# Antibody variants against a DUF3168 domain-containing protein

The target is a DUF3168 domain-containing protein: MIYKEHIKRLLQDVTGLKVTPFFSVGPYPAIVYKHTPVSGGLLLESQLEIRIIGKVYDDLLNIKQKVVEVLDNPDMDYKDYEGFSYHSELAGGGDLFNDTIQMWECITIFTMTWRCK

The starting antibody Fv, with heavy (HC) and light (LC) chains each numbered sequentially: VH: QVQLVESGGGVVRPGRSLRLSCAASGFTFSDYAMNWVRQAPGKGLEWVAYIVTRTGFAYYRDSVKGRFTISRDDSKNTLYLQMNSLRTEDTAVYYCARDLGPGGGSYLWGVGMDVWGLGTTVTVSS VL: DIVMTQSPLSLSVTPGEPASISCRSSQSLLSLDGDSYLDWYLQKPGHSPQLLIYLASNRASGVPDRFSGSGSGTEYTLKISRVEAEDVGVYYCMQGWEIPWTFGQGTKLEIK

Predicted starting complex, target first:
Amino acid sequence: MIYKEHIKRLLQDVTGLKVTPFFSVGPYPAIVYKHTPVSGGLLLESQLEIRIIGKVYDDLLNIKQKVVEVLDNPDMDYKDYEGFSYHSELAGGGDLFNDTIQMWECITIFTMTWRCK
Amino acid sequence: QVQLVESGGGVVRPGRSLRLSCAASGFTFSDYAMNWVRQAPGKGLEWVAYIVTRTGFAYYRDSVKGRFTISRDDSKNTLYLQMNSLRTEDTAVYYCARDLGPGGGSYLWGVGMDVWGLGTTVTVSS
Amino acid sequence: DIVMTQSPLSLSVTPGEPASISCRSSQSLLSLDGDSYLDWYLQKPGHSPQLLIYLASNRASGVPDRFSGSGSGTEYTLKISRVEAEDVGVYYCMQGWEIPWTFGQGTKLEIK
């Protein structure tokens, strides 16, 4: 609950795009995210997959660059957003064209940790 | 009171540059995405560019990509449009407009433009 | 680009009578979660545009309740229950579904 709401709002603030879990409902371009817990318990460590979906590849690359600028913090410093501290690092990704929906998908993957309170 | 005031319009020859400014007051400028919309003489409205809040990330219509740059300075409550390589078809009144956006707890973009300036006129002619 | 087509392009109305303006989009503006990304604007003579309706049916702040919007998918309607002299101007619909955002060609409303 806490993690998902904060990341959704952060990505919407950064990009101005609609951000939804798992699949896009439009409008486009759009961002879809998937959160996968890495450790048990309070979900303090997770993998965050972010997919940027749209018709114009160059626009998606610009959006991806901004997302990476915000979330890739290799210096291990925690950042604060709306009262929560988090740290994330770029872990991978890739770009593809989805023939079924006739759109590009630019995928970035982050490892993420945060601290409650 | 909420207000937007454009400036920087004028008459220029094709190929030249202009920079438009839009001064905002009466609201927290940094919380709102902003737009430029233009209207050619006797014609309808045409969206030009959109810039998100604090990050300055921007979107453009195709006909101005590479020639126009939208930007913002939140410390000065000011929106800008740098227009390079101007063409006669860029002749219009240019409005700045505040996006209804995520203000008030909503994170929906492209929803509406609720505050508009008075416009500034750009004329590109030989 | 999404093409927005308004009908009629011109409308002459007796004060106190209703008016209706249609807007059709070349593709659906309806999201899977039920919002239609369609706005209505009024540009009064000599003035900048003002927002009337957003997300197809929500009135903007300060807009009289005689204005209403309806529709979904590709078909949208703006209704004025009783036209007043101050309602004169050009009405535009706009889609917010896909960049570039695009306007209809406008409907000029006049008083008989």

All structures and binding outcomes here are computed, and none is measured.

## 1. HC 109 and LC 97

What happens if we change HC tryptophan 109 to tyrosine and LC tryptophan 97 to aspartate?

Prediction: The modelled interface deteriorates sharply. In the starting design, HC Trp109 lies against target Gly16 and Leu17, while LC Trp97 covers target Gly26, Pro27 and Tyr28 and forms a backbone hydrogen bond with Tyr28. The variant has no reliable pose. Lost aromatic surface is a plausible cause, though we cannot separate the substitutions.

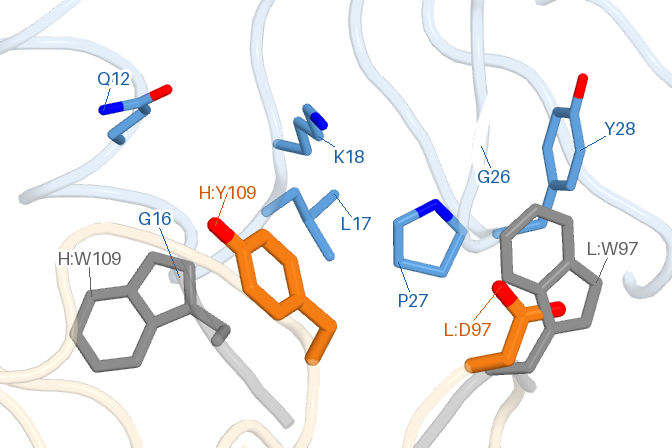
HC tryptophan 109 to tyrosine and LC tryptophan 97 to aspartate, overlaid on the earlier pose near target Leu17 and Pro27, with old side chains gray, new ones orange and target residues blue. The close-ups each come from a single predicted structure, whose polar contacts are dashed; the text follows the consensus of the predictions, so the two can differ.

## 2. HC 109 and LC 33

What if HC tryptophan 109 to tyrosine comes with LC aspartate 33 to proline?

Prediction: Predicted affinity falls far below that of the start, our running best. LC Asp33 forms a salt bridge with target Lys18, which uncharged proline cannot make. Proline also constrains the backbone, but with the variant's placement uncertain, either substitution could be responsible.

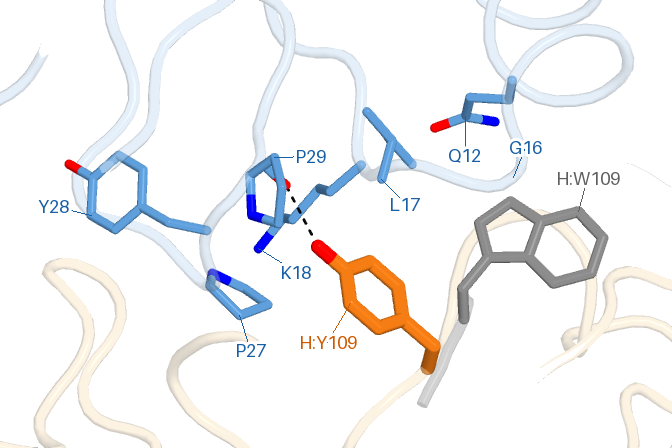
HC tryptophan 109 to tyrosine, near target Gly16, Leu17 and Lys18.

## 3. LC 98

How does the design respond to LC glutamate 98 to tyrosine?

Prediction: Modelled binding is essentially unchanged, and the start remains the running best. LC Glu98 rests against target Lys55 and forms a salt bridge with it. Tyrosine gives up the charge pair but touches target Tyr28, Lys55 and Met103, so broader packing may offset the loss.

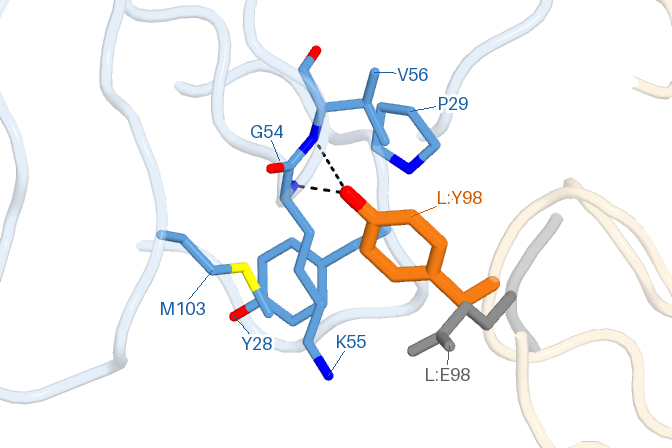
LC glutamate 98 to tyrosine, with target Tyr28, Lys55 and Met103.

## 4. LC 33

What do you expect from LC aspartate 33 to valine alone?

Prediction: This substitution is predicted to weaken binding greatly. Valine is close to aspartate in size but cannot pair with target Lys18, and no dependable bound arrangement emerges. This salt bridge appears harder to replace than the one to target Lys55.

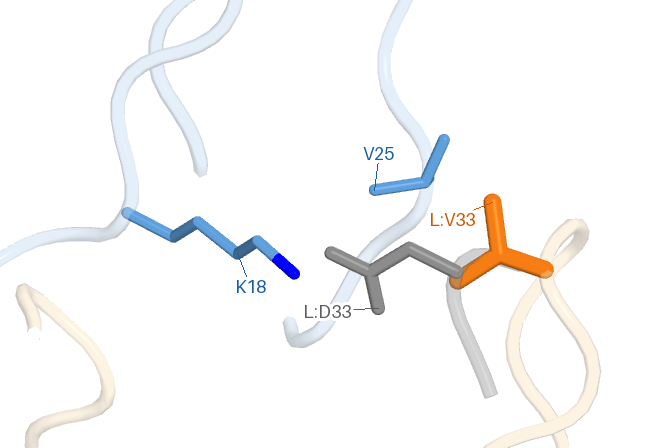
LC aspartate 33 to valine, beside target Lys18 and Val25.

## 5. HC 107 and LC 97

Suppose we change HC tyrosine 107 to arginine and LC tryptophan 97 to asparagine. What follows?

Prediction: Predicted affinity falls steeply. In the running best, HC Tyr107 leans on target Gln12, and LC Trp97 spans the target loop around Pro27. Both rings give way to polar groups that probably fit these surfaces less well, although the new contacts cannot be assigned.

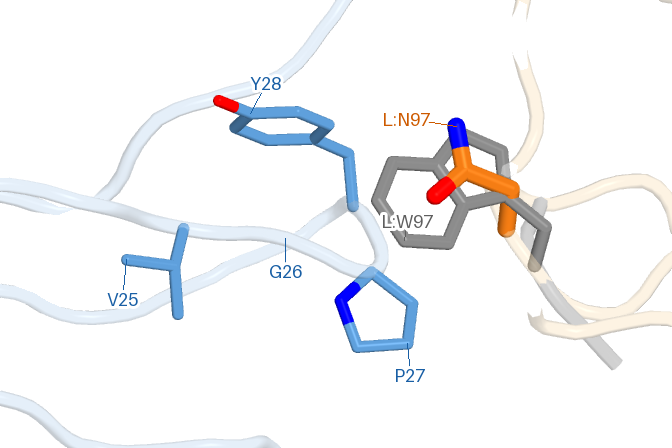
LC tryptophan 97 to asparagine, at target Gly26, Pro27 and Tyr28.

## 6. HC 59 and LC 31

Where do HC tyrosine 59 to arginine and LC serine 31 to threonine take us?

Prediction: Together they are predicted to diminish binding. HC Tyr59 hydrogen-bonds to the backbone of target Thr15 and sits against target Leu17 and Ile63, whereas LC Ser31 only grazes the target. Arginine may suit those nonpolar neighbors poorly, but the pose is uncertain and threonine could contribute.

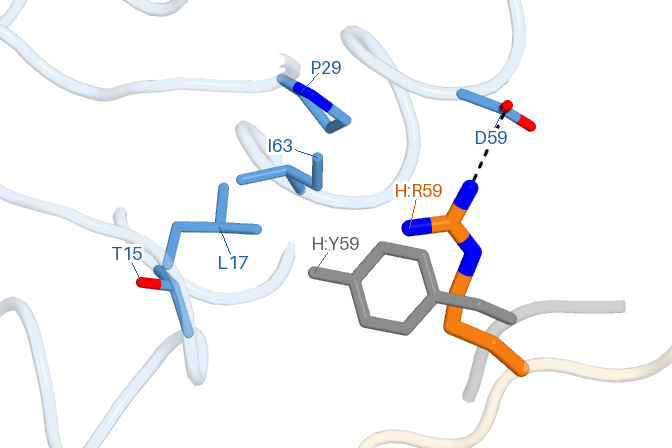
HC tyrosine 59 to arginine, among target Thr15, Leu17 and Ile63.

## 7. LC 33

What does a charge reversal, LC aspartate 33 to arginine, do?

Prediction: The modelled interface deteriorates severely. A positive side chain replaces the negative partner of target Lys18. Attraction presumably turns to repulsion, though there is no trustworthy pose to confirm it.

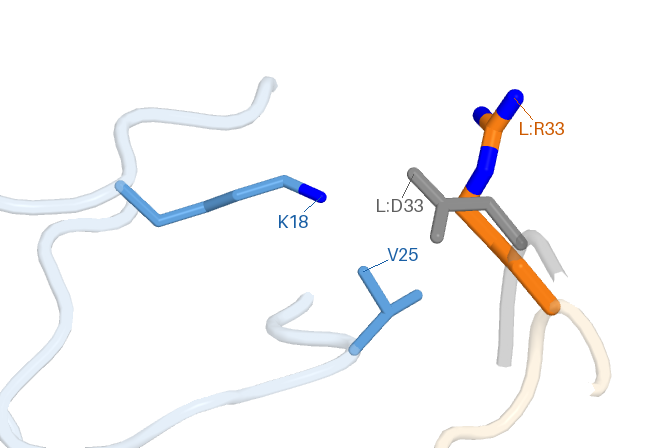
LC aspartate 33 to arginine, with target Lys18 and Val25.

## 8. LC 33

And what about LC aspartate 33 to tryptophan?

Prediction: Binding is predicted to weaken greatly. Tryptophan offers ample packing surface but no charge to pair with target Lys18, and the complex finds no clear arrangement. Bulk apparently does not make up for the salt bridge.

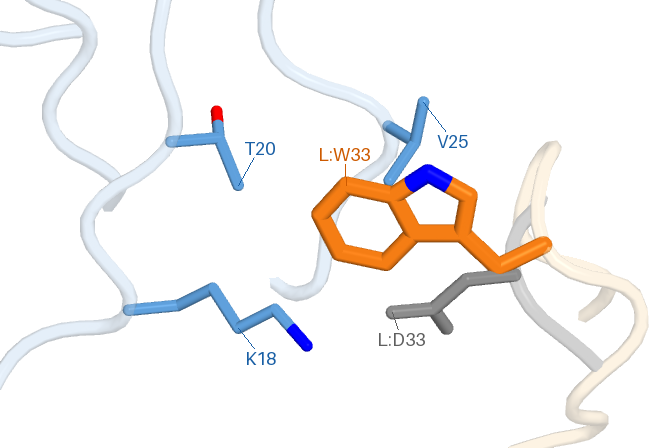
LC aspartate 33 to tryptophan, near target Lys18, Thr20 and Val25.

## 9. HC 57 and LC 37

How do HC phenylalanine 57 to glutamine and LC tyrosine 37 to glutamine fare?

Prediction: There is a large fall in predicted affinity. HC Phe57 lies on a target helix at Asn62, Ile63 and Lys66, and LC Tyr37 meets target Pro27. Flexible, polar glutamine probably imitates these flat rings poorly. The variant cannot be placed reliably, and we cannot say which loss matters more.

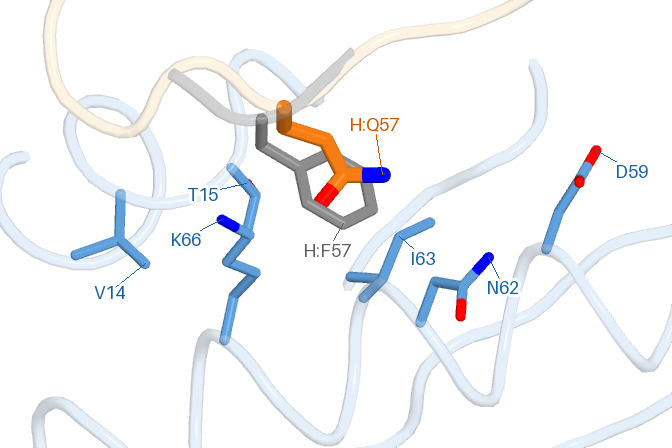
HC phenylalanine 57 to glutamine, by target Asn62, Ile63 and Lys66.

## 10. LC 97

What is the effect of LC tryptophan 97 to valine by itself?

Prediction: It is predicted to diminish binding drastically. The new contacts are unresolved, but valine is probably too small to cover target Gly26, Pro27 and Tyr28 as tryptophan does. This single substitution suggests that hydrophobicity alone is not enough here.

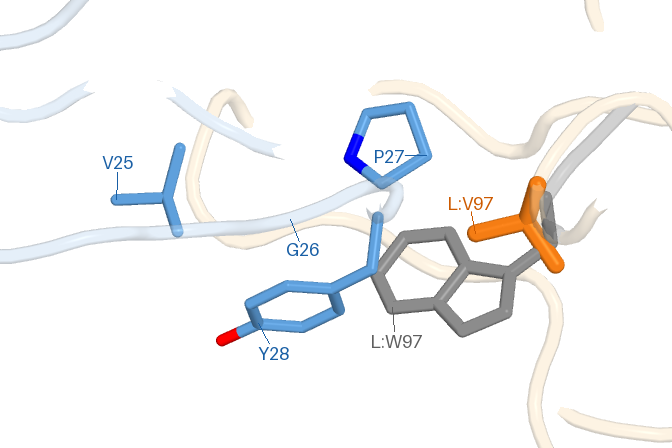
LC tryptophan 97 to valine, overlaid on the earlier pose beside target Gly26, Pro27 and Tyr28.

## 11. HC 109 and LC 33

What if we pair HC tryptophan 109 to tyrosine with LC aspartate 33 to histidine?

Prediction: Predicted affinity falls sharply. The ring facing target Gly16 and Leu17 shrinks, target Lys18 loses its acidic partner, and no convincing pose remains. Since HC Tyr109 has appeared only alongside substitutions at sensitive positions, its own cost is unknown.

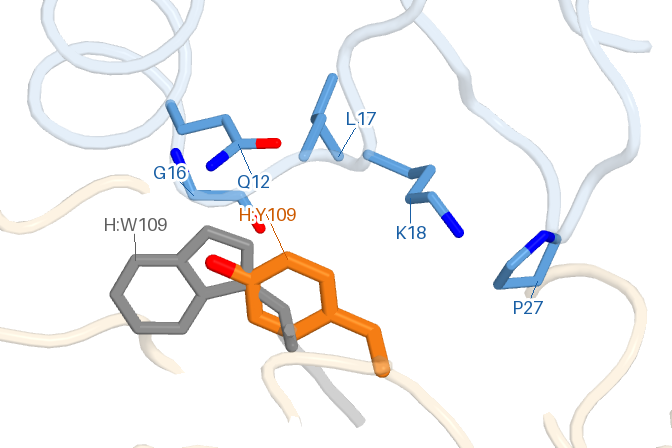
HC tryptophan 109 to tyrosine, with target Gln12, Gly16 and Leu17.

## 12. LC 99

What would you expect of LC isoleucine 99 to tryptophan?

Prediction: The substitution is predicted to boost binding, and this variant becomes the running best. Isoleucine only brushes target Tyr28 and Pro29. Tryptophan settles against Pro29, and its backbone hydrogen-bonds to that of Tyr28. Aromatic rings pack well on proline, which may help hold the two backbones together.

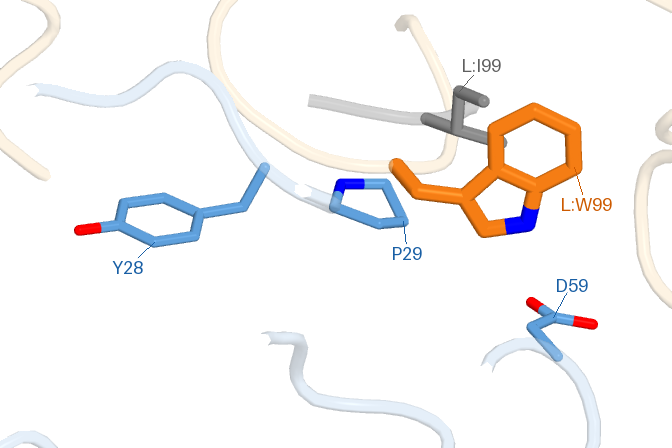
LC isoleucine 99 to tryptophan, beside target Tyr28 and Pro29.

## 13. HC 53 and HC 55

With LC Trp99 in place, what comes of HC threonine 53 to proline and HC threonine 55 to serine?

Prediction: Predicted affinity rises, and both substitutions join the running best. HC position 53 scarcely reaches target Asp13 before or after. HC Ser55 keeps threonine's packing on target Val14 and its hydrogen bond to that backbone, but loses contact with target Lys66. These contacts do not explain the gain. Proline might steady the binder loop, but neither substitution is tested alone.

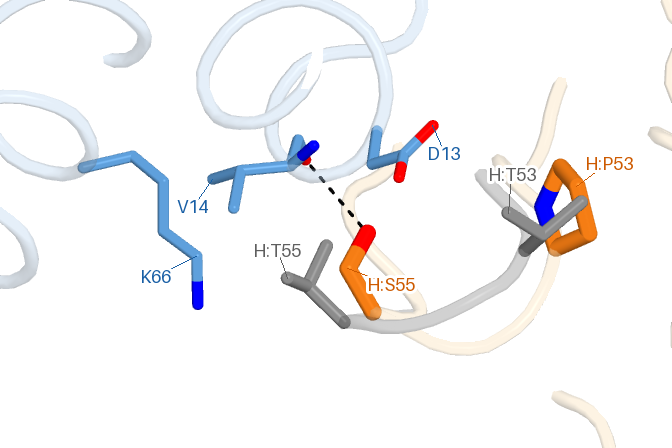
HC threonine 53 to proline and HC threonine 55 to serine, near target Asp13, Val14 and Lys66.

## 14. LC 31

How does LC serine 31 to methionine compare with the running best?

Prediction: The modelled interface deteriorates badly, so serine stays. Its faint contact with target Val25 does not account for so large an effect, and the variant's pose is unresolved. Methionine might crowd the loop carrying LC Leu32 and LC Asp33, which both engage the target.

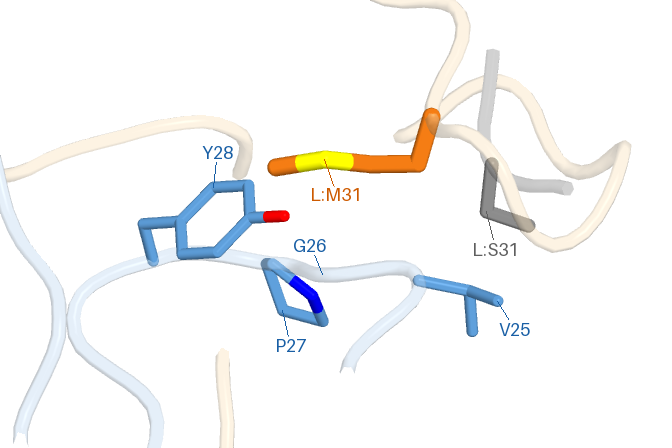
LC serine 31 to methionine, by target Val25 and Gly26.

## 15. HC 55

What happens when we change HC serine 55 to tyrosine?

Prediction: This is predicted to strengthen binding, giving a new running best. The hydrogen bond to the backbone of target Val14 goes, but tyrosine packs across target Asp13, Val14 and Val70, and its own backbone hydrogen-bonds to target Lys66.

Nearby, HC Phe57 gains contact with target Thr15, while HC Val52 loses its packing on target Gly16. HC Tyr59 loses both its hydrogen bond to target Thr15 and its packing on target Ile63. The new ring's reach across the helical surface seems to outweigh these losses.

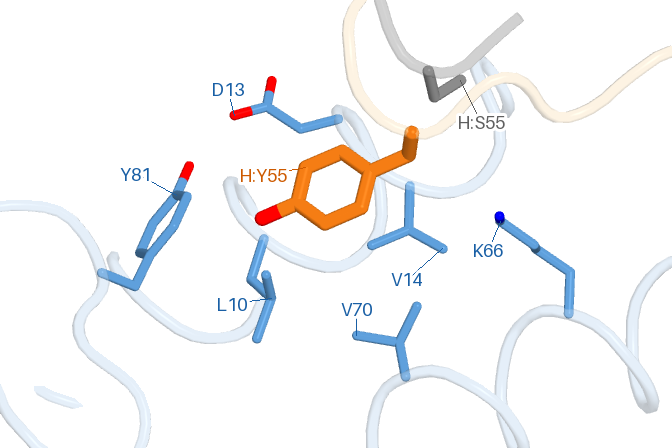
HC serine 55 to tyrosine, among target Asp13, Val14, Lys66 and Val70.

## 16. HC 52 and HC 54

Keeping HC Tyr55, what do we get from HC valine 52 to isoleucine and HC arginine 54 to glutamine?

Prediction: Predicted affinity falls a long way. Isoleucine turns glancing contacts into packing on target Thr15 and Gly16, and HC Tyr59 regains its hydrogen bond to Thr15. However, the salt bridge from HC Arg54 to target Asp13 disappears, and glutamine finds no lasting partner. That loss is the likelier cause, though it is not isolated.

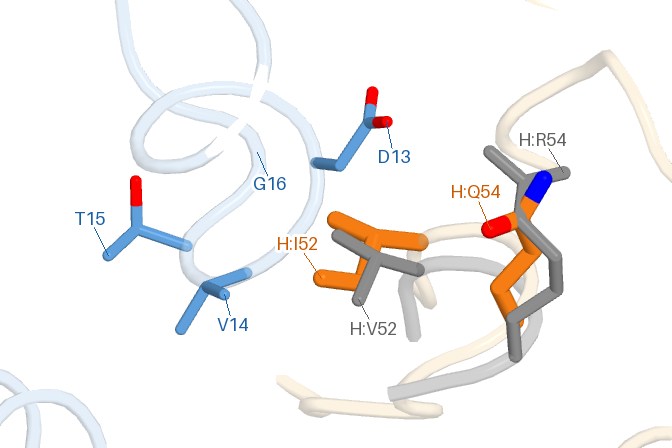
HC valine 52 to isoleucine and HC arginine 54 to glutamine, with target Asp13, Thr15 and Gly16.

## 17. HC 57 and LC 33

What results from HC phenylalanine 57 to serine with LC aspartate 33 to isoleucine?

Prediction: The pair is predicted to weaken binding and is not kept. Serine hydrogen-bonds to the backbone of target Val14 and still touches target Lys66, but loses the ring's contacts with target Thr15, Asn62 and Ile63. Isoleucine trades the salt bridge to target Lys18 for packing on target Val25.

HC Tyr59 recovers its contacts with target Thr15 and Ile63, while backbone hydrogen bonds vanish between HC Tyr55 and target Lys66 and between LC Leu32 and target Val25. A bound pose is therefore possible without LC Asp33 in this background, but the new contacts apparently fall short of the old.

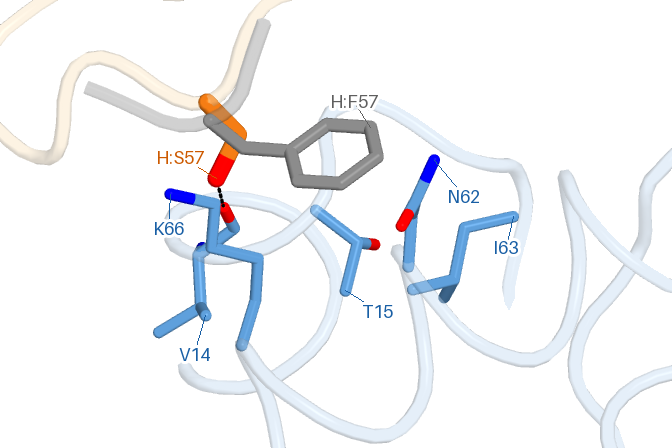
HC phenylalanine 57 to serine, near target Val14, Ile63 and Lys66.

## The overall best design

Variant 15 is the overall best, with predicted binding far stronger than at the start. It carries LC isoleucine 99 to tryptophan, HC threonine 53 to proline and, by way of serine, HC threonine 55 to tyrosine.

Its sequence: VH: QVQLVESGGGVVRPGRSLRLSCAASGFTFSDYAMNWVRQAPGKGLEWVAYIVPRYGFAYYRDSVKGRFTISRDDSKNTLYLQMNSLRTEDTAVYYCARDLGPGGGSYLWGVGMDVWGLGTTVTVSS VL: DIVMTQSPLSLSVTPGEPASISCRSSQSLLSLDGDSYLDWYLQKPGHSPQLLIYLASNRASGVPDRFSGSGSGTEYTLKISRVEAEDVGVYYCMQGWEWPWTFGQGTKLEIK

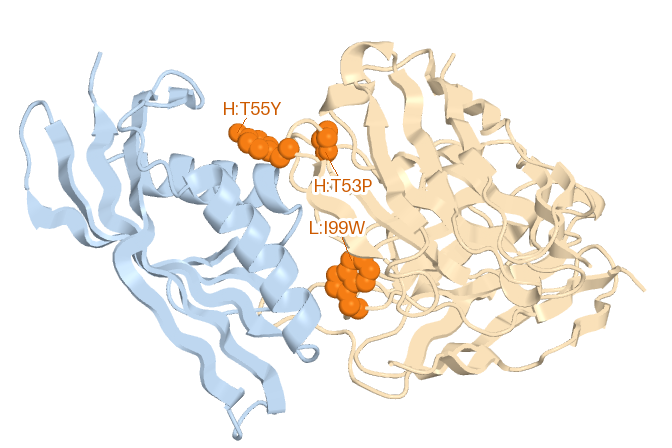
The final complex, with the target pale blue, the binder pale orange and side chains that differ from the start as orange spheres.

So what does this target want from a binder? The predictions favor aromatic side chains on two surfaces. LC Tyr37, Trp97 and Trp99 cover the target loop from Gly26 to Pro29, supported by backbone hydrogen bonds from both tryptophans and LC Leu32. HC Tyr55 and Phe57 cover the helical surface around target Val14 and Lys66, with HC Tyr107 and Trp109 at target Gln12 and Leu17, respectively. Single substitutions support the rings at LC 97, LC 99 and HC 55, while evidence for the others comes from pairs.

The predictions also favor complementary charges, most clearly LC Asp33 opposite target Lys18 and probably HC Arg54 opposite target Asp13. LC position 98 accepts either glutamate or tyrosine. The models argue against removing the acid at LC 33, replacing interface rings with small or polar side chains, and putting a long side chain such as methionine at LC 31.